Designing a minibinder for an AMIN domain protein

How can a small helical protein grip a stretch of β-strands where aromatic rings lie beside acidic side chains? The rings invite nonpolar packing, while carboxylates are costly to bury without polar partners. This is the problem posed by a site on an AMIN domain protein from Bacteriovoracales.

The target sequence: MFNSKILVLFLSVLFLQVSNAQDLMSERIRKISDKKRSIYFKGGIFHSTNNVSGAVLKSIRHGYQPANGYERLVFDFDSATTPRVYGYKSEKNKKIFIDFFNTTIGNGIGSFGNSKYVDKVEFYPVGDESLSTEVILKSDYSIDIFYLTNPGRLVIDIKN

The starting binder, 63 residues long: MSKEEFYIKLRELVRELARAGPEGRREVAKEILQLGKENPELYAIFTSQNKKVAEILREYAEQ

Nothing here comes from an experiment: all structures and effects on binding are computed. Every swap changes a binder residue, and each mutant is built from and compared with the current lead, initially the starting design.

1. What does Arg11Gln/Lys52Arg do? On helix 1, binder Arg11 forms salt bridges with target Asp99 and Glu134, rests on Phe97, and hydrogen-bonds to Ser132 and the backbones of Ile98 and Thr133. On helix 4, binder Lys52 makes a backbone hydrogen bond to target Glu129. Predicted binding is greatly reduced, and no reliable bound structure emerges. Neutral glutamine cannot replace the salt bridges, but either swap could be responsible.

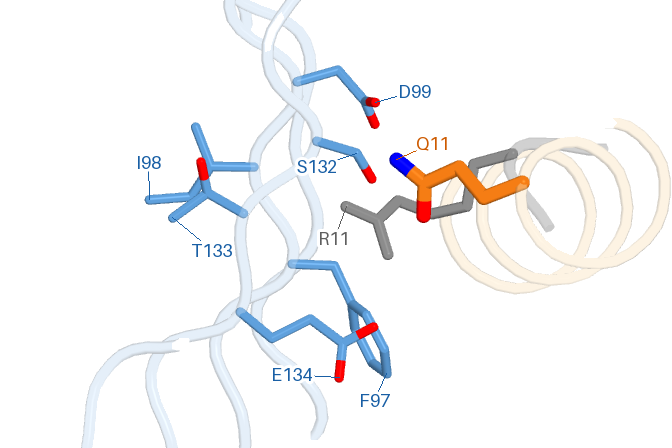
Arg11Gln laid onto the earlier design's pose, with the old side chain gray, the new one orange, and target residues including Phe97, Asp99 and Glu134 blue. In every panel, a dashed line is a polar contact in that particular model; the text counts only contacts that most of the models share.

2. How does Tyr7Asn/Arg15Met, on helix 1, fare? Binder Tyr7 lies across target Tyr86, Gly87, Tyr88, Phe97 and Asp99, hydrogen-bonding to Asp99 and the Tyr86 backbone. Binder Arg15 touches target Tyr124, Val126 and Ser132 and pairs with Glu134. Computed binding goes down sharply, leaving the binder's placement uncertain. Losing a broad ring, a positive charge or both is the likely cause.

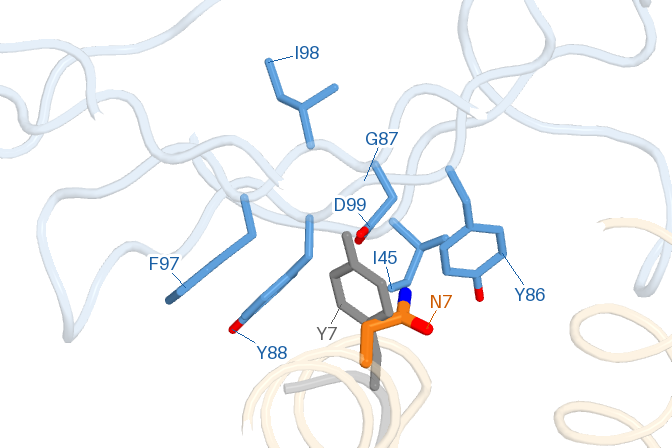
Tyr7Asn overlaid on the earlier pose, near target Tyr86, Tyr88, Phe97 and Asp99.

3. What follows from Lys3Glu, a charge reversal at a helix 1 residue that only grazes target Tyr86? The swap is predicted to be harmful. The glutamate finds no lasting contact with the target. So small a contact change explains little, though extra negative charge may suit this acidic site poorly.

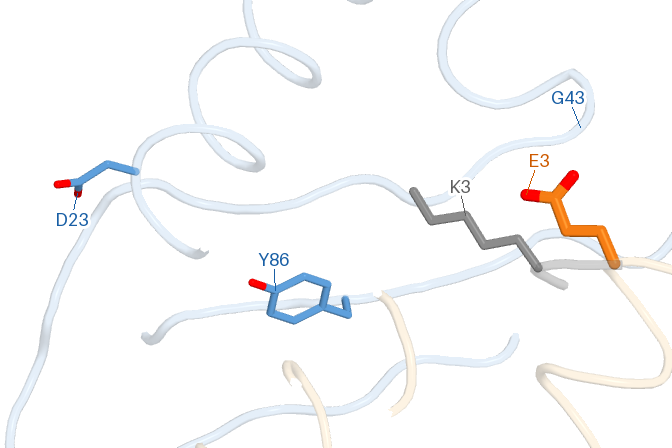
Lys3Glu with target Asp23, Gly43 and Tyr86.

4. Does one more carbon matter in Val53Ile, where the helix 4 valine just brushes target Glu129? Predicted binding is improved, and this mutant becomes the current lead. Binder Ile53 lightly touches target Val126 and Glu129. Binder Lys52 now leans on target Glu129 and gains a salt bridge with Asp128, while binder Arg15 loses touch with target Val126. The larger side chain may help indirectly, by settling its neighbor against the acidic loop.

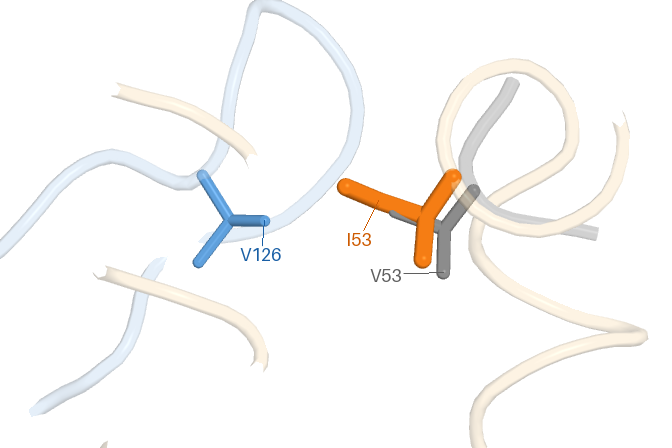
Val53Ile beside target Val126.

5. What happens with Arg15Trp/Phe46Asp? Binder Arg15 contacts target Tyr124 and Ser132 and pairs with Glu134, while binder Phe46, on helix 3, covers target Asp99 and Phe101. The pair is predicted to be very harmful, and yields no dependable complex. Tryptophan gives up a salt bridge, and aspartate would put a negative charge beside target Asp99. Either could account for the loss.

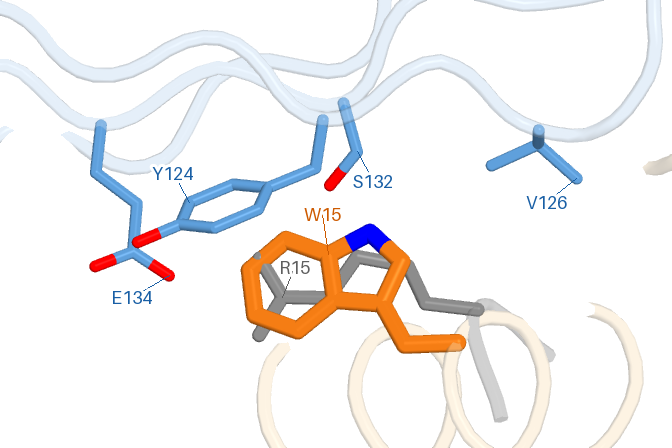
Arg15Trp superimposed on the earlier pose, with target Tyr124, Val126, Ser132 and Glu134.

6. What is the effect of Ile8Val/Lys51Arg? Binder Ile8, on helix 1, sits against target Phe97, and binder Lys51, on helix 4, makes a backbone hydrogen bond to target Glu129. Computed binding goes down steeply, with no trustworthy arrangement to inspect. Valine may be too short to reach the ring, or arginine may disturb the start of helix 4, although both swaps preserve chemical class.

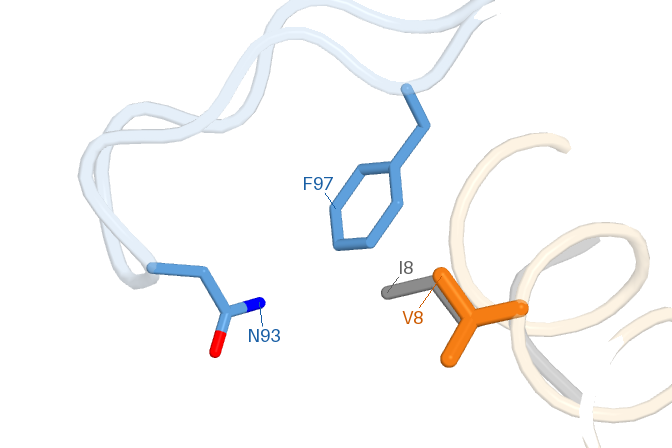
Ile8Val placed on the earlier pose, near target Asn93 and Phe97.

7. What does Lys52Arg do alone? The binder's lysine has a salt bridge with target Asp128, plus packing and a backbone hydrogen bond with Glu129. Predicted binding is greatly reduced, and the binder has no clear placement. The charge is unchanged, so the broader guanidinium group probably fits poorly. The first mutant's loss therefore cannot simply be assigned to Arg11Gln.

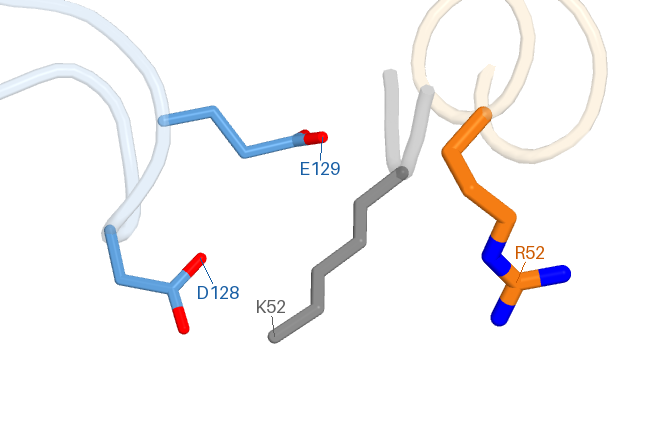
Lys52Arg overlaid on the earlier pose, beside target Asp128 and Glu129.

8. How does Ile45Gly affect helix 3, where the binder's isoleucine lies against target Tyr86 and Phe101? It is predicted to be severely harmful, and no convincing complex forms in the model. Glycine removes the nonpolar side chain and also tends to destabilize helices, so both packing and fold may suffer.

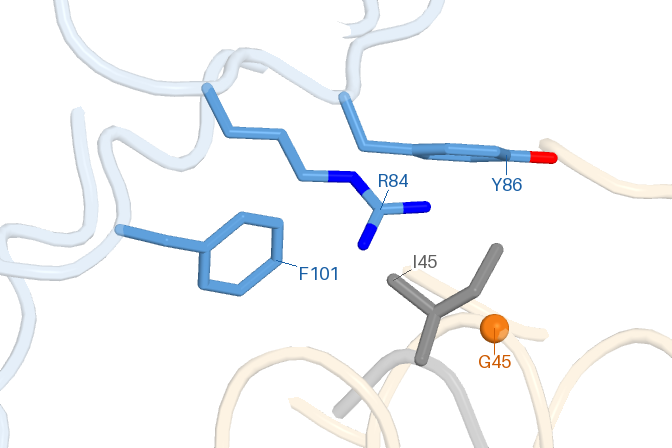
Binder Ile45Gly laid onto the earlier pose, with target Arg84, Tyr86 and Phe101.

9. What comes of Arg11Glu/Lys51Arg? Binder Arg11 bridges target Asp99 and Glu134, and binder Lys51 bonds through its backbone to target Glu129. Computed binding goes far down, and the bound geometry is unresolved. Glutamate would probably be repelled by the target's acids. However, Lys51Arg also appears in the sixth mutant, so its share remains unknown.

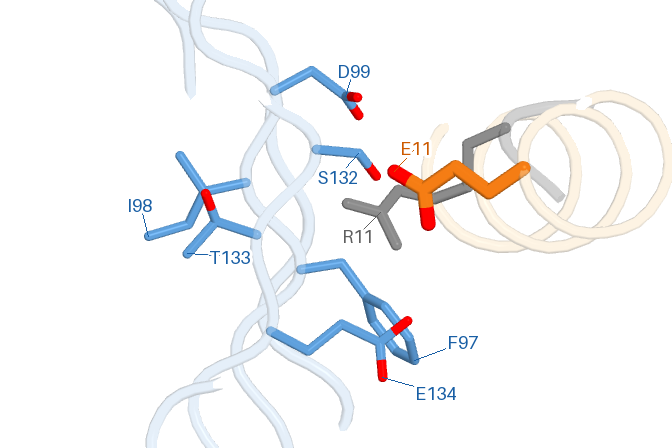
Arg11Glu set on the earlier pose, among target Phe97, Asp99, Ser132 and Glu134.

10. How does the site respond to the nonpolar pair Glu4Phe/Asn50Val? In the current lead, binder Glu4, on helix 1, touches target Tyr88 and hydrogen-bonds to Ser90 and Asn93. Binder Asn50, in a loop, hydrogen-bonds to target Ser130. Predicted binding is strongly reduced. The phenylalanine meets target Tyr88, Ser90 and Phe97, and the valine meets target Phe101 and Glu129. This packing apparently cannot repay the loss of the hydrogen bonds and of the salt bridge from binder Lys52 to target Asp128.

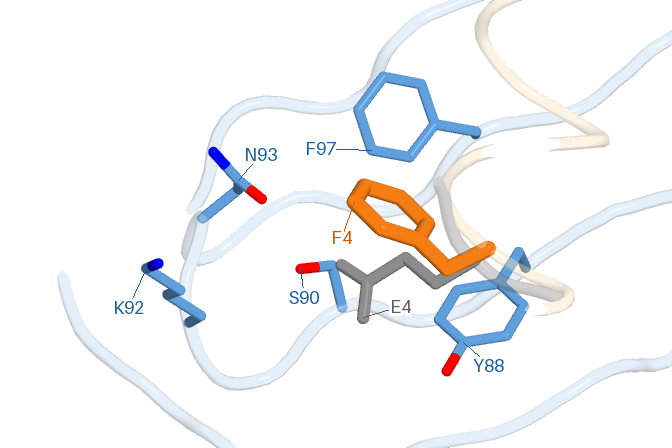
Glu4Phe with target Tyr88, Ser90, Asn93 and Phe97.

11. What does a change of branching do in Ile8Leu/Leu42Ile? Binder Ile8 contacts target Phe97, and binder Leu42, on helix 3, contacts target Tyr86. Computed binding goes up, and both swaps join Val53Ile in the current lead. The new leucine reaches target Tyr88 as well as Phe97, while the isoleucine stays on Tyr86. Binder Glu4 trades its hydrogen bonds to target Ser90 and Asn93 for contact with target Ile45, and binder Glu12 comes near the like-charged target Glu134. A closer fit to the rings may outweigh these costs, but neither swap can be credited alone.

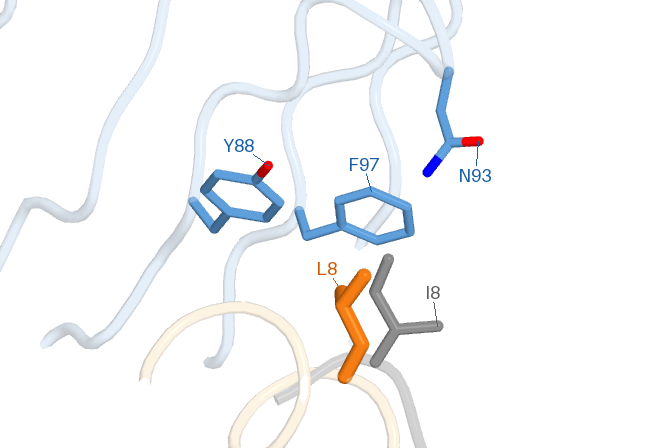
Ile8Leu beside target Tyr88, Asn93 and Phe97.

12. Where does Lys3Glu/Gln34Ala take the design? Binder Lys3 now rests on target Ile45, while binder Gln34, on helix 2, has no persistent target contact. The mutant is predicted to be harmful. Binder Glu3 only skims target Ile45, binder Glu4 loses it, and the alanine makes no stable contact. Looser packing at the start of helix 1 is a plausible cause, though Gln34Ala may contribute.

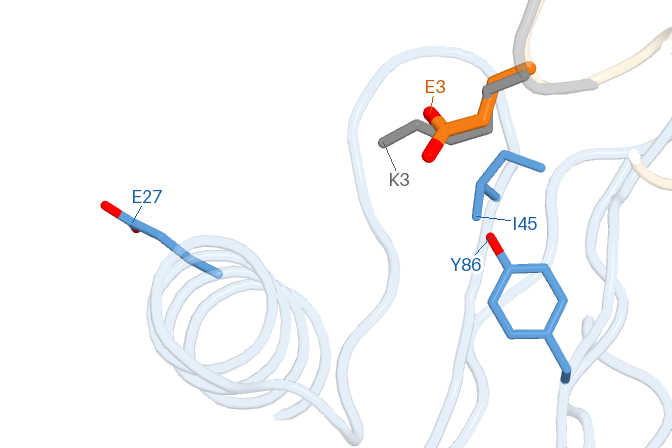
Lys3Glu near target Glu27, Ile45 and Tyr86.

13. What about Lys3Glu/Phe46Leu, given that the lysine touches target Ile45 and the phenylalanine covers target Asp99 and Phe101? Predicted binding is reduced by a wide margin. The glutamate gains a salt bridge with target Arg28, but the leucine hardly reaches target Asp99 and misses Phe101. Binder Tyr7 loses its packing on target Asp99 and its bond to the Tyr86 backbone. Binder Glu4 exchanges target Ile45 for a hydrogen bond to Ser90, and binder Asn50 meets target Glu129. The missing ring may have supported binder Tyr7, although its effect is not isolated.

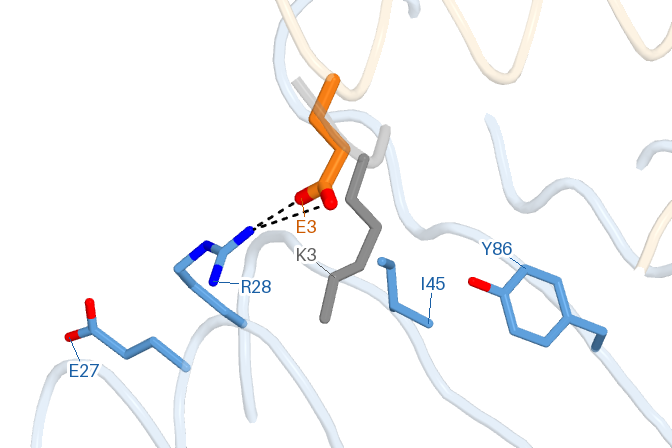
Lys3Glu with target Glu27, Arg28, Ile45 and Tyr86.

14. What if one ring is added and another removed, as in Leu8Tyr/Phe46Ser? Binder Leu8 lies on target Tyr88 and Phe97, and binder Phe46 on target Asp99 and Phe101. Computed binding goes down heavily, without a well-defined complex. Tyrosine may crowd its pocket, serine may leave a gap, or both may happen.

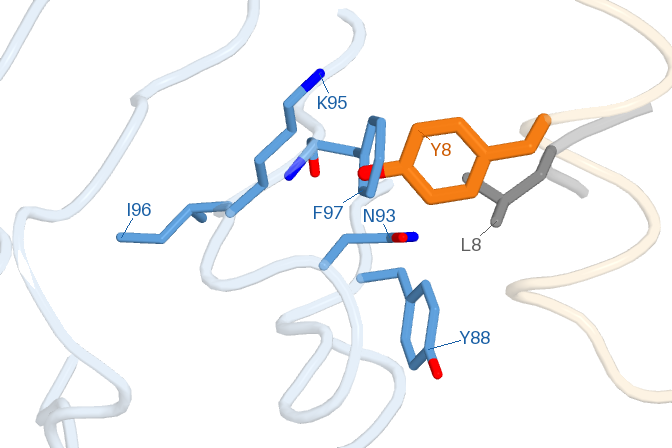
Leu8Tyr superimposed on the earlier pose, near target Tyr88, Asn93 and Phe97.

15. How does Lys3Glu behave by itself, now that the lysine contacts target Ile45? Predicted binding is reduced. The glutamate keeps that contact, but binder Glu4 parts from target Ile45 and binder Leu8 from target Tyr88. Since the swap is unfavorable in different leads with different contacts, charge seems a likelier explanation than any one packing change.

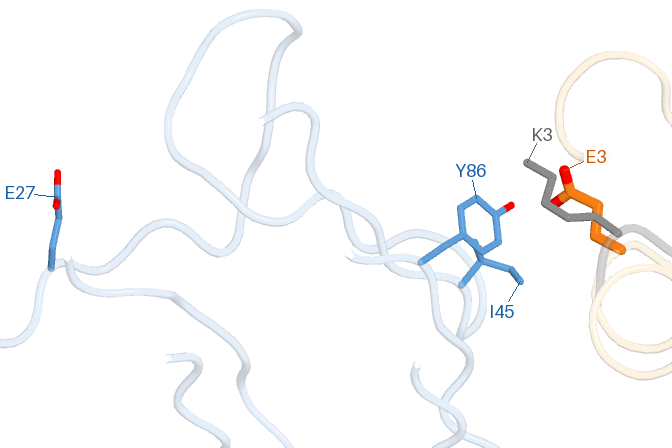
Lys3Glu alongside target Glu27, Ile45 and Tyr86.

16. What do the aromatic swaps Glu4Tyr/Asn50Trp bring? Binder Glu4 touches target Ile45 and Tyr88, and binder Asn50 hydrogen-bonds to target Ser130. Together they are predicted to be harmful. The tyrosine keeps the old contacts, while the tryptophan gives up the hydrogen bond and lies on target Glu129. Elsewhere, binder Tyr7, Phe46 and Ile53 gain interactions with target Asp99, Tyr86 and Glu129, respectively, and binder Glu12 is no longer close to target Glu134. Binder Ala18 loses target Val126, however, and binder Ile45 loses target Phe101. The losses presumably outweigh the gains.

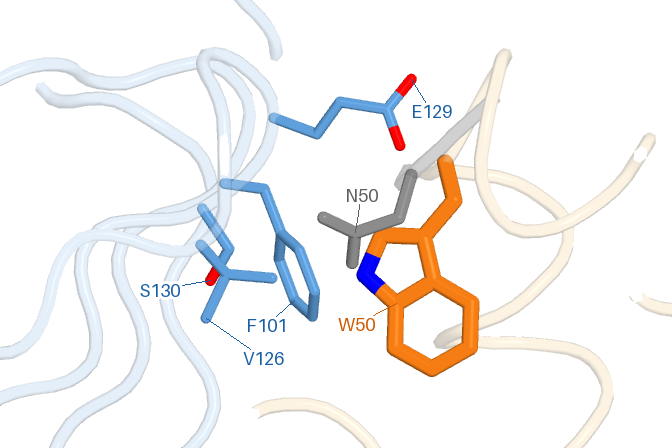
Asn50Trp with target Phe101, Val126, Glu129 and Ser130.

The best design by prediction is the eleventh mutant, carrying Ile8Leu/Leu42Ile/Val53Ile: MSKEEFYLKLRELVRELARAGPEGRREVAKEILQLGKENPEIYAIFTSQNKKIAEILREYAEQ

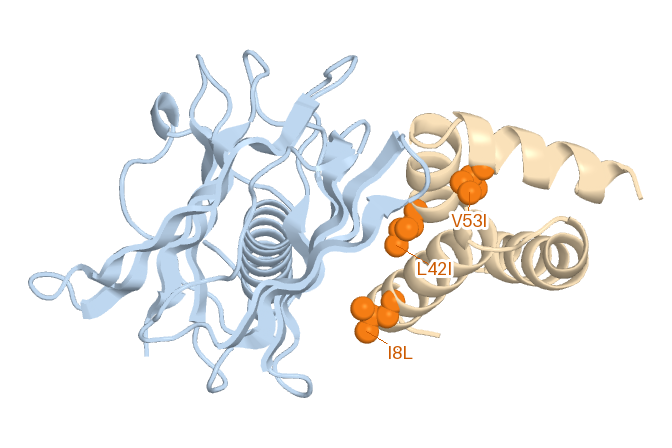
The final complex, with the target pale blue, the binder pale orange, and side chains that differ from the start as orange spheres.

What does this target want from a binder? The predictions favor well-fitted aromatic and aliphatic side chains over target Tyr86, Tyr88, Phe97 and Phe101. The binder supplies rings at Tyr7 and Phe46 and branched chains at Leu8, Ile42 and Ile45. Among these, only binder Ile45 is tested alone; the others are supported by contacts and paired swaps.

For the target's acids, the predictions favor positive partners of particular shape: binder Arg11 and Arg15 around target Asp99 and Glu134, and binder Lys52 at target Asp128, with isoleucine next to it at position 53. They also favor keeping binder Lys3 and, less certainly, Lys51 and the hydrogen-bonding Asn50.

In the binder, the predictions argue against glutamate at position 3, glycine at 45 and arginine at 52. Paired swaps further caution against shrinking the rings at 7 and 46, removing the charges at 11 and 15, or making 4 and 50 hydrophobic. Both predicted gains come from modest reshaping of aliphatic side chains that leaves the central rings and salt bridges in place.